Side-chain swaps in a nanobody against an Acereae S-protein homolog

The target is an S-protein homolog from Acereae, possibly a single domain of the full protein. Its binding site is a patch of beta strands with adjoining loops, and the binder is a 123-residue nanobody.

Target sequence: MAQTQPAASAIDLNPKYRVRITNEFSNNDDPLVIHCWSHDDDLGVHTLWMNNEWYWEFANKFLGRTHFVCNMTHGIKEKTVDVYDTYNNDLKCEREKKCNWSIREGGFLFFSEEKNSLIKYYDWW

Starting nanobody: QVQLVESGGGLVQAGGSLRLSCAASGFTFSINAMGWYRQAPGKEREFVAAINWDDDNTYYADSVKGRFTISRDNAKNTVYLQMNSLKPEDTAVYYCAVWIVTTRRPRLVIVYWGQGTQVTVSS

Residues are numbered sequentially along each chain, without an antibody numbering scheme. Nothing was measured in a lab: the structures and the effect of every swap are computer predictions.

On the target, the strands contributed Val33, His35, Trp37, Val45, Thr47 and Thr73, and the loops Asn28, Asp29, Pro31, Asp42 and Trp49. The nanobody met them with all three CDRs plus framework Tyr37 and Phe47. Each design made one swap in the parent sequence, meaning the best design up to that point, and was compared with it.

Arg105Lys, in CDR3, was predicted to be neutral. The arginine had packed against target His35 and Trp37 and formed a salt bridge with Asp42, whereas the lysine kept no consistent contact. Those interactions apparently contributed little, as is common for exposed salt bridges. The parent sequence kept Arg105.

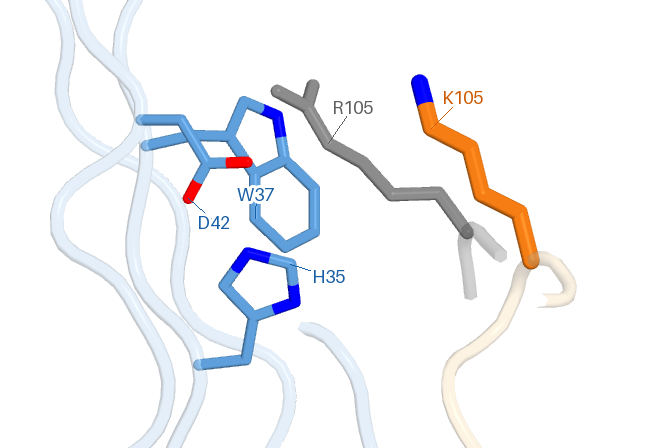
Arg105Lys near target His35, Trp37 and Asp42, with the old side chain gray, the new one orange and target residues blue, as in all close-ups. Throughout, dashed lines are the polar contacts of just the one model drawn; some don't hold up in repeat predictions, and the text doesn't count them.

Trp99Met, also in CDR3, was predicted to diminish binding sharply. The tryptophan had rested against target Pro31 and Trp49, and with methionine no reliable binding pose emerged. A flexible chain is probably a poor substitute for a flat ring against those two cyclic side chains.

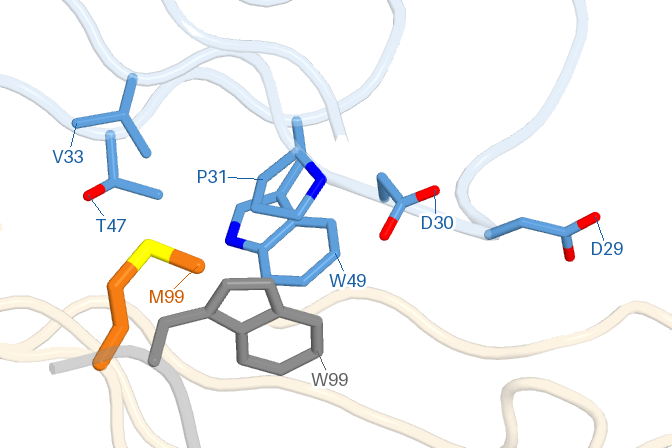
Trp99Met with target Pro31, Trp49 and nearby residues.

Trp99Val was computed to be unfavorable. Valine touched target Val33 instead of Pro31 and Trp49. Binder Asn32 and Ala33 gained contacts with target Thr47, but binder Asn52 stopped packing there, and Tyr37 lost its hydrogen bond to target Asp29 while gaining packing on Asn28. The reshuffling did not seem to repay the missing ring.

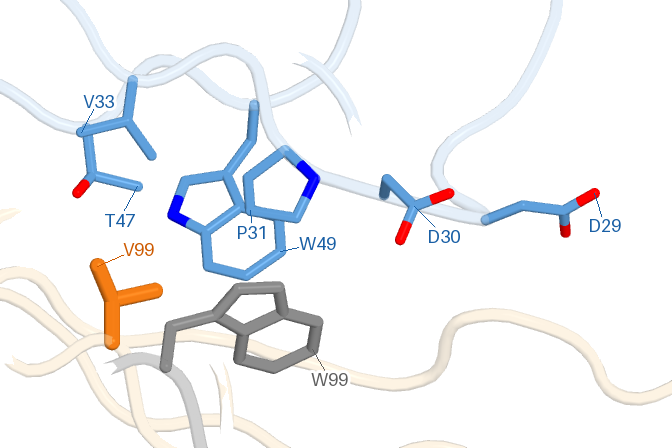
Trp99Val with target Pro31, Val33, Trp49 and their neighbors.

Asn52Tyr, in CDR2, was strongly disfavored by the calculation. The binder's asparagine had packed on target Thr47 and hydrogen-bonded to both its backbone and Trp49. Tyrosine left the complex without a dependable pose, plausibly because it is too large to reproduce that close polar fit.

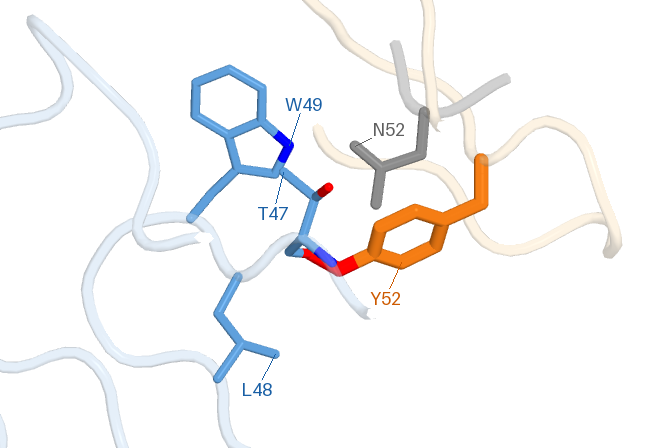
Binder Asn52Tyr beside target Thr47, Leu48 and Trp49.

Trp99Ile was predicted to be deleterious. Isoleucine still reached target Pro31 and Trp49, but binder Asn52 lost its packing on target Thr47, and binder Arg107 its packing on Val45. Touching the same partners was apparently not enough without a broad aromatic face, so Trp99 stayed.

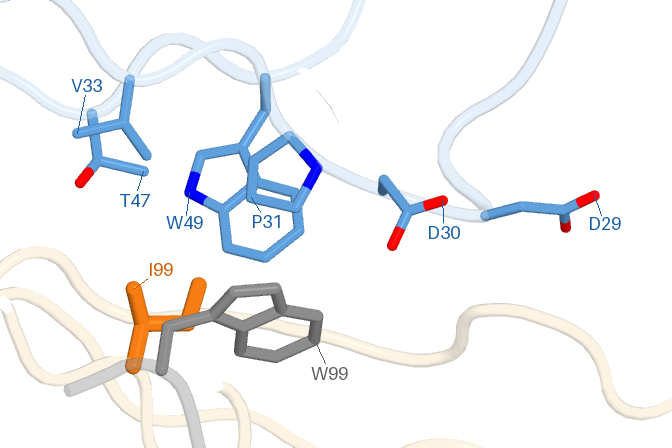
Trp99Ile with target Pro31, Trp49 and surrounding residues.

Ala33Tyr, in CDR1, was predicted to diminish binding greatly. The alanine had only grazed target Thr47 and Trp49, and the tyrosine variant could not be placed with confidence. Light contact need not mean spare room, and a ring here probably crowds the interface.

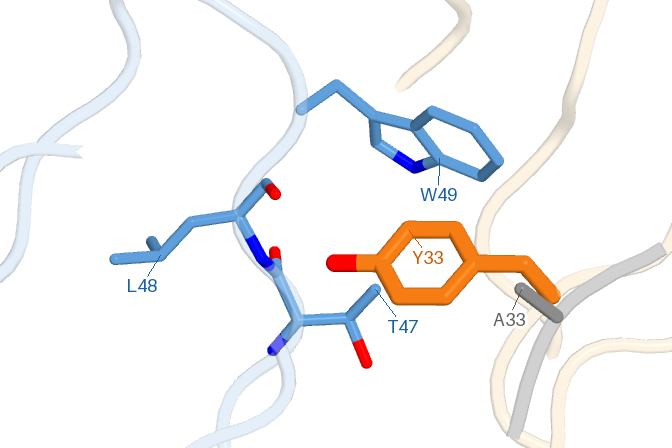
Ala33Tyr laid onto the earlier design's pose, beside target Thr47, Leu48 and Trp49.

Asn32Ser, next door in CDR1, was computed to make no real difference. Serine preserved the hydrogen bond to target Thr47. In CDR3, Pro106 gained packing on target Trp37 and Asn71, and Arg107 a backbone hydrogen bond to His35, while Val109 left Thr73. The smaller residue was tolerated but not adopted.

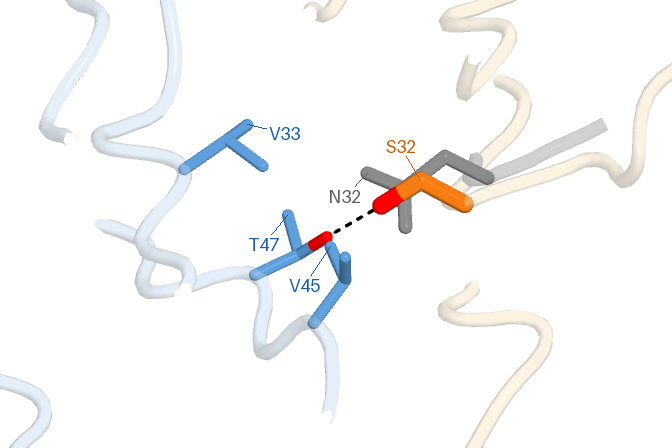
Asn32Ser near target Val33, Val45 and Thr47.

Asn32Glu was disfavored by the calculation. Glutamate kept the hydrogen bond to target Thr47 and added packing on Val45, so the contacts alone do not explain the decline. A longer, charged side chain may be costly beside this largely nonpolar patch.

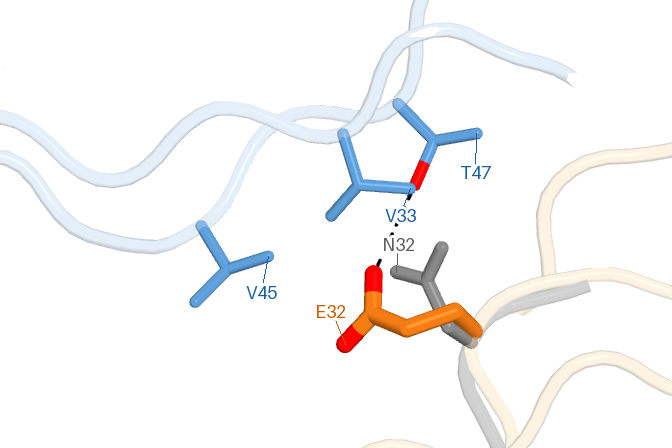
Asn32Glu near target Val33, Val45 and Thr47.

Tyr59Pro, in CDR2, was predicted to boost binding. The tyrosine had packed on target Trp49 and Asn52 and hydrogen-bonded to the latter. Proline kept only the Trp49 contact, while binder Asn57 took over hydrogen bonding to target Asn52 and binder Val109 slipped off Thr73. A compact, rigid residue may have suited the edge of Trp49 while making room for Asn57. This became the parent sequence.

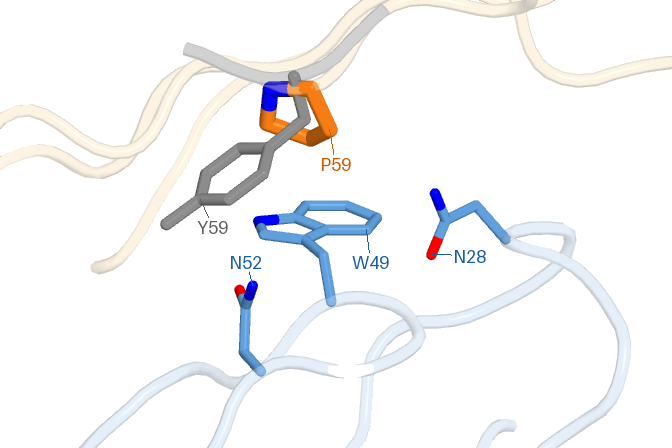
Tyr59Pro with target Asn28, Trp49 and Asn52.

Asn32Arg was computed to be highly unfavorable. The hydrogen bond to target Thr47 disappeared, the arginine found no stable partner, and the pose shifted. Binder Ala33, Asp54 and Val109 picked up target Thr47, His46 and Thr73, respectively, while Arg107 lost Val45. Since glutamate also fared poorly, length or charge of either sign seems unwelcome here.

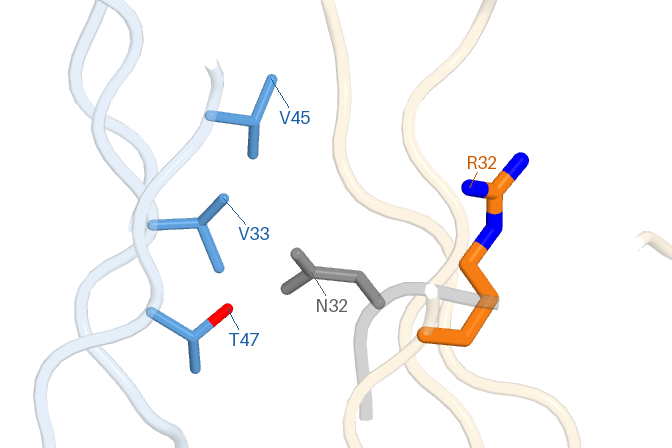
Asn32Arg near target Val33, Val45 and Thr47.

Trp99Phe was predicted to be neutral. Phenylalanine packed on target Pro31 and Trp49 as tryptophan had, and binder Asn32, Arg107 and Val109 added contacts with target Thr47, His35 and Thr73. Set against the three aliphatic swaps, this suggests that an aromatic ring is what matters. Tryptophan was retained.

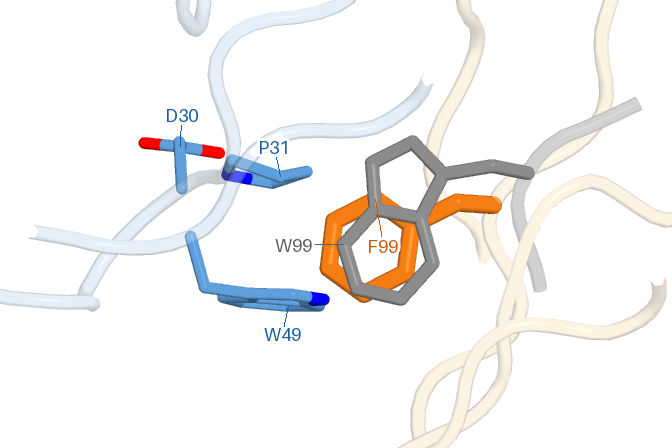
Trp99Phe with target Asp30, Pro31 and Trp49.

Asn52Asp was predicted to be severely deleterious. Aspartate still hydrogen-bonded to target Trp49 but lost both contacts with Thr47, and binder Tyr37 came away from target Asp29. Aspartate matches asparagine in size but lacks its side-chain hydrogen-bond donor. Together with the tyrosine result, this points to a need for both compact size and the amide.

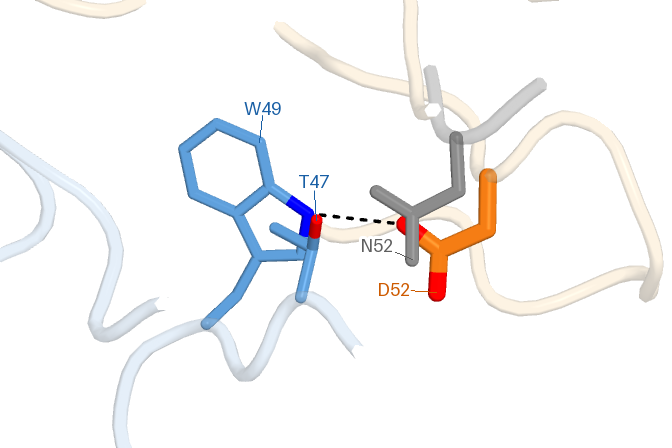
Binder Asn52Asp beside target Thr47 and Trp49.

Asn57Tyr, in CDR2, was neither favored nor disfavored by the calculation. The hydrogen bond to target Asn52 gave way to ring packing on that residue and Trp49. The exchange appeared roughly even, and Asn57 remained.

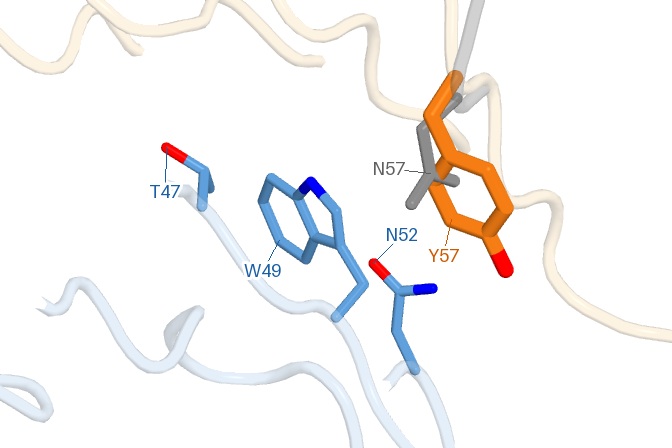
Asn57Tyr with target Thr47, Trp49 and Asn52.

Val109Thr, in CDR3, was predicted to leave binding about the same. Threonine has nearly the same branched shape as valine and packed on target Val33 just as valine had. The hydroxyl brought no evident benefit, so the valine was kept.

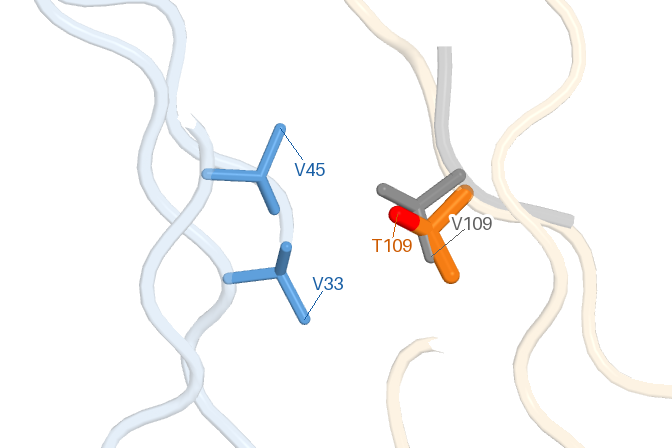
Val109Thr near target Val33 and Val45.

Asn32Ala was predicted to be beneficial. Alanine gave up the hydrogen bond to target Thr47 and only brushed that residue, while binder Val109 regained its packing on Thr73. The bond was evidently dispensable. With serine tolerated and both long residues disfavored, a small nonpolar group may simply let the surfaces settle together best. Ala32 joined Pro59 in the parent sequence.

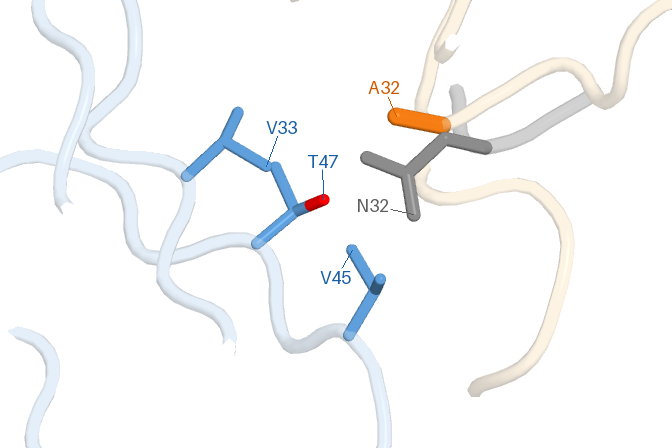
Asn32Ala near target Val33, Val45 and Thr47.

Ala33Leu was strongly disfavored by the calculation. Where alanine had sat lightly against target Thr47 and Trp49, leucine yielded no trustworthy pose. As with tyrosine, bulk was the likely problem: position 33 seemed to have little room for it, whether aromatic or aliphatic.

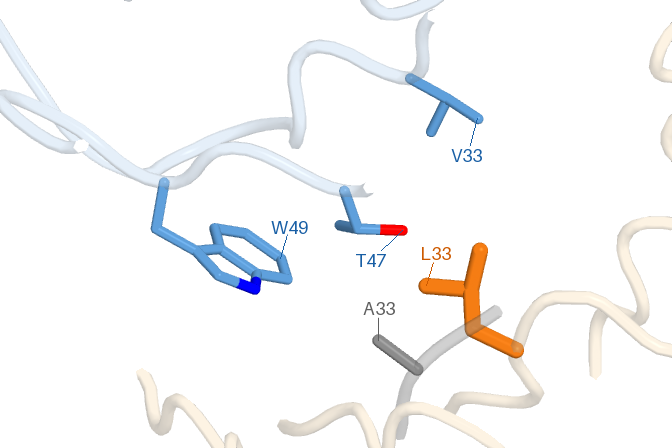
Binder Ala33Leu beside target Val33, Thr47 and Trp49.

Arg107Leu, in CDR3, was computed to be favorable. In the parent sequence, the arginine packed only on target His35. Leucine packed on Val33, Ile34, His35, Asn71 and Thr73, and its backbone hydrogen-bonded to Asn71. Binder Arg104 gained a backbone hydrogen bond to His35 and packing on Val45, while Val101 and Val109 let go of Val45 and Thr73. A hydrophobic side chain probably seated the loop better on this uncharged strand surface. The swap was carried forward.

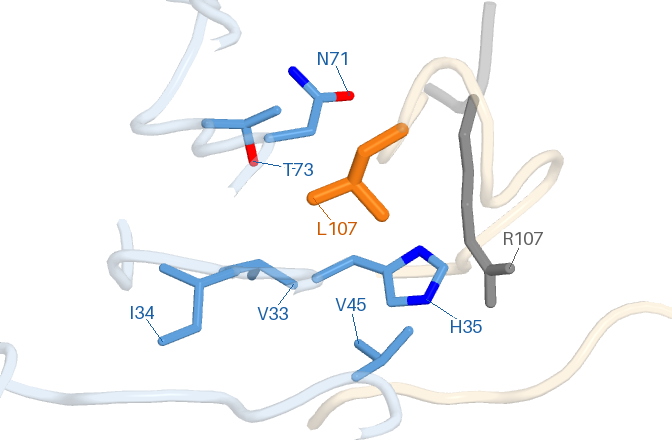
Arg107Leu with target Val33, Ile34, His35, Val45, Asn71 and Thr73.

Asp55Asn, in CDR2, was predicted to be neutral. Neither residue made a lasting contact with the target, which probably explains why removing the charge mattered so little. Asp55 stayed.

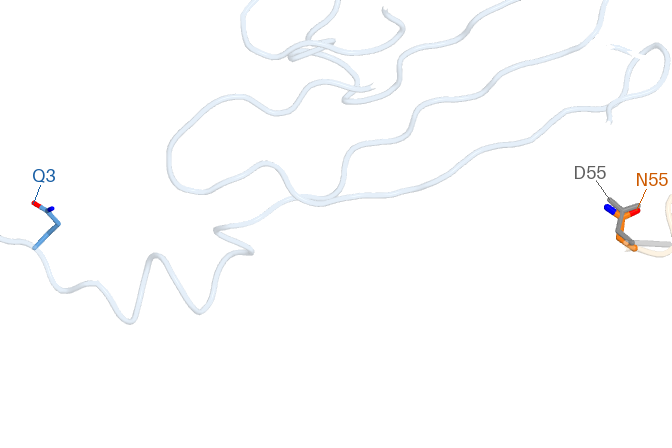
Asp55Asn with target Gln3.

The best design overall was Asn32Ala+Tyr59Pro+Arg107Leu. It was predicted to bind far better than the starting nanobody, and its interface was modelled with confidence.

Final nanobody: QVQLVESGGGLVQAGGSLRLSCAASGFTFSIAAMGWYRQAPGKEREFVAAINWDDDNTPYADSVKGRFTISRDNAKNTVYLQMNSLKPEDTAVYYCAVWIVTTRRPLLVIVYWGQGTQVTVSS

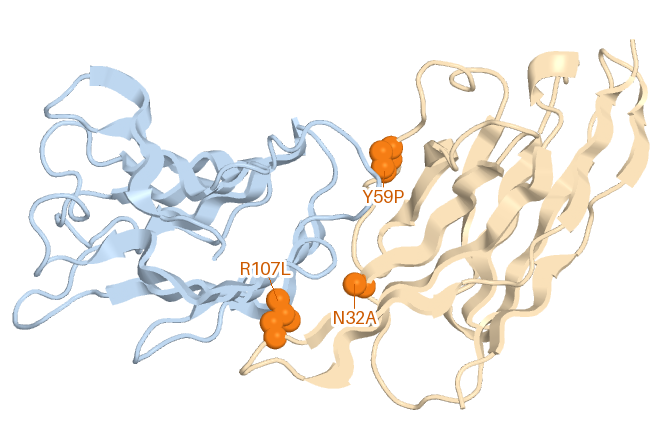
The whole final complex, with the target pale blue, the binder pale orange and the side chains that differ from the start as orange spheres.

For this target, the predictions favor a binder built around target Trp49 and Thr47. In the final model, binder Ala33, Phe47, Ala50, Pro59 and Trp99 surrounded Trp49, and binder Asn52 hydrogen-bonded to both it and the Thr47 backbone. Position 99 wants an aromatic ring against target Pro31 and Trp49, with tryptophan also hydrogen-bonding to Asp30. Binder position 52 wants asparagine, positions 32 and 33 do best with alanine, and proline is preferred to tyrosine at 59. Framework Tyr37 held the target's Asn28 and Asp29 backbone, though it was never varied, nor were Phe47 and Ala50.

On the neighboring strands, the predictions favor leucine over arginine at binder position 107, lying across target Val33, Ile34, His35, Asn71 and Thr73. Binder positions 55, 57, 105 and 109 each tolerated the one alternative tried. The swaps to avoid are aliphatic residues at 99, bulk at 33, long charged side chains at 32, and tyrosine or aspartate at 52. Close fit appears to matter more here than keeping every side-chain hydrogen bond or salt bridge.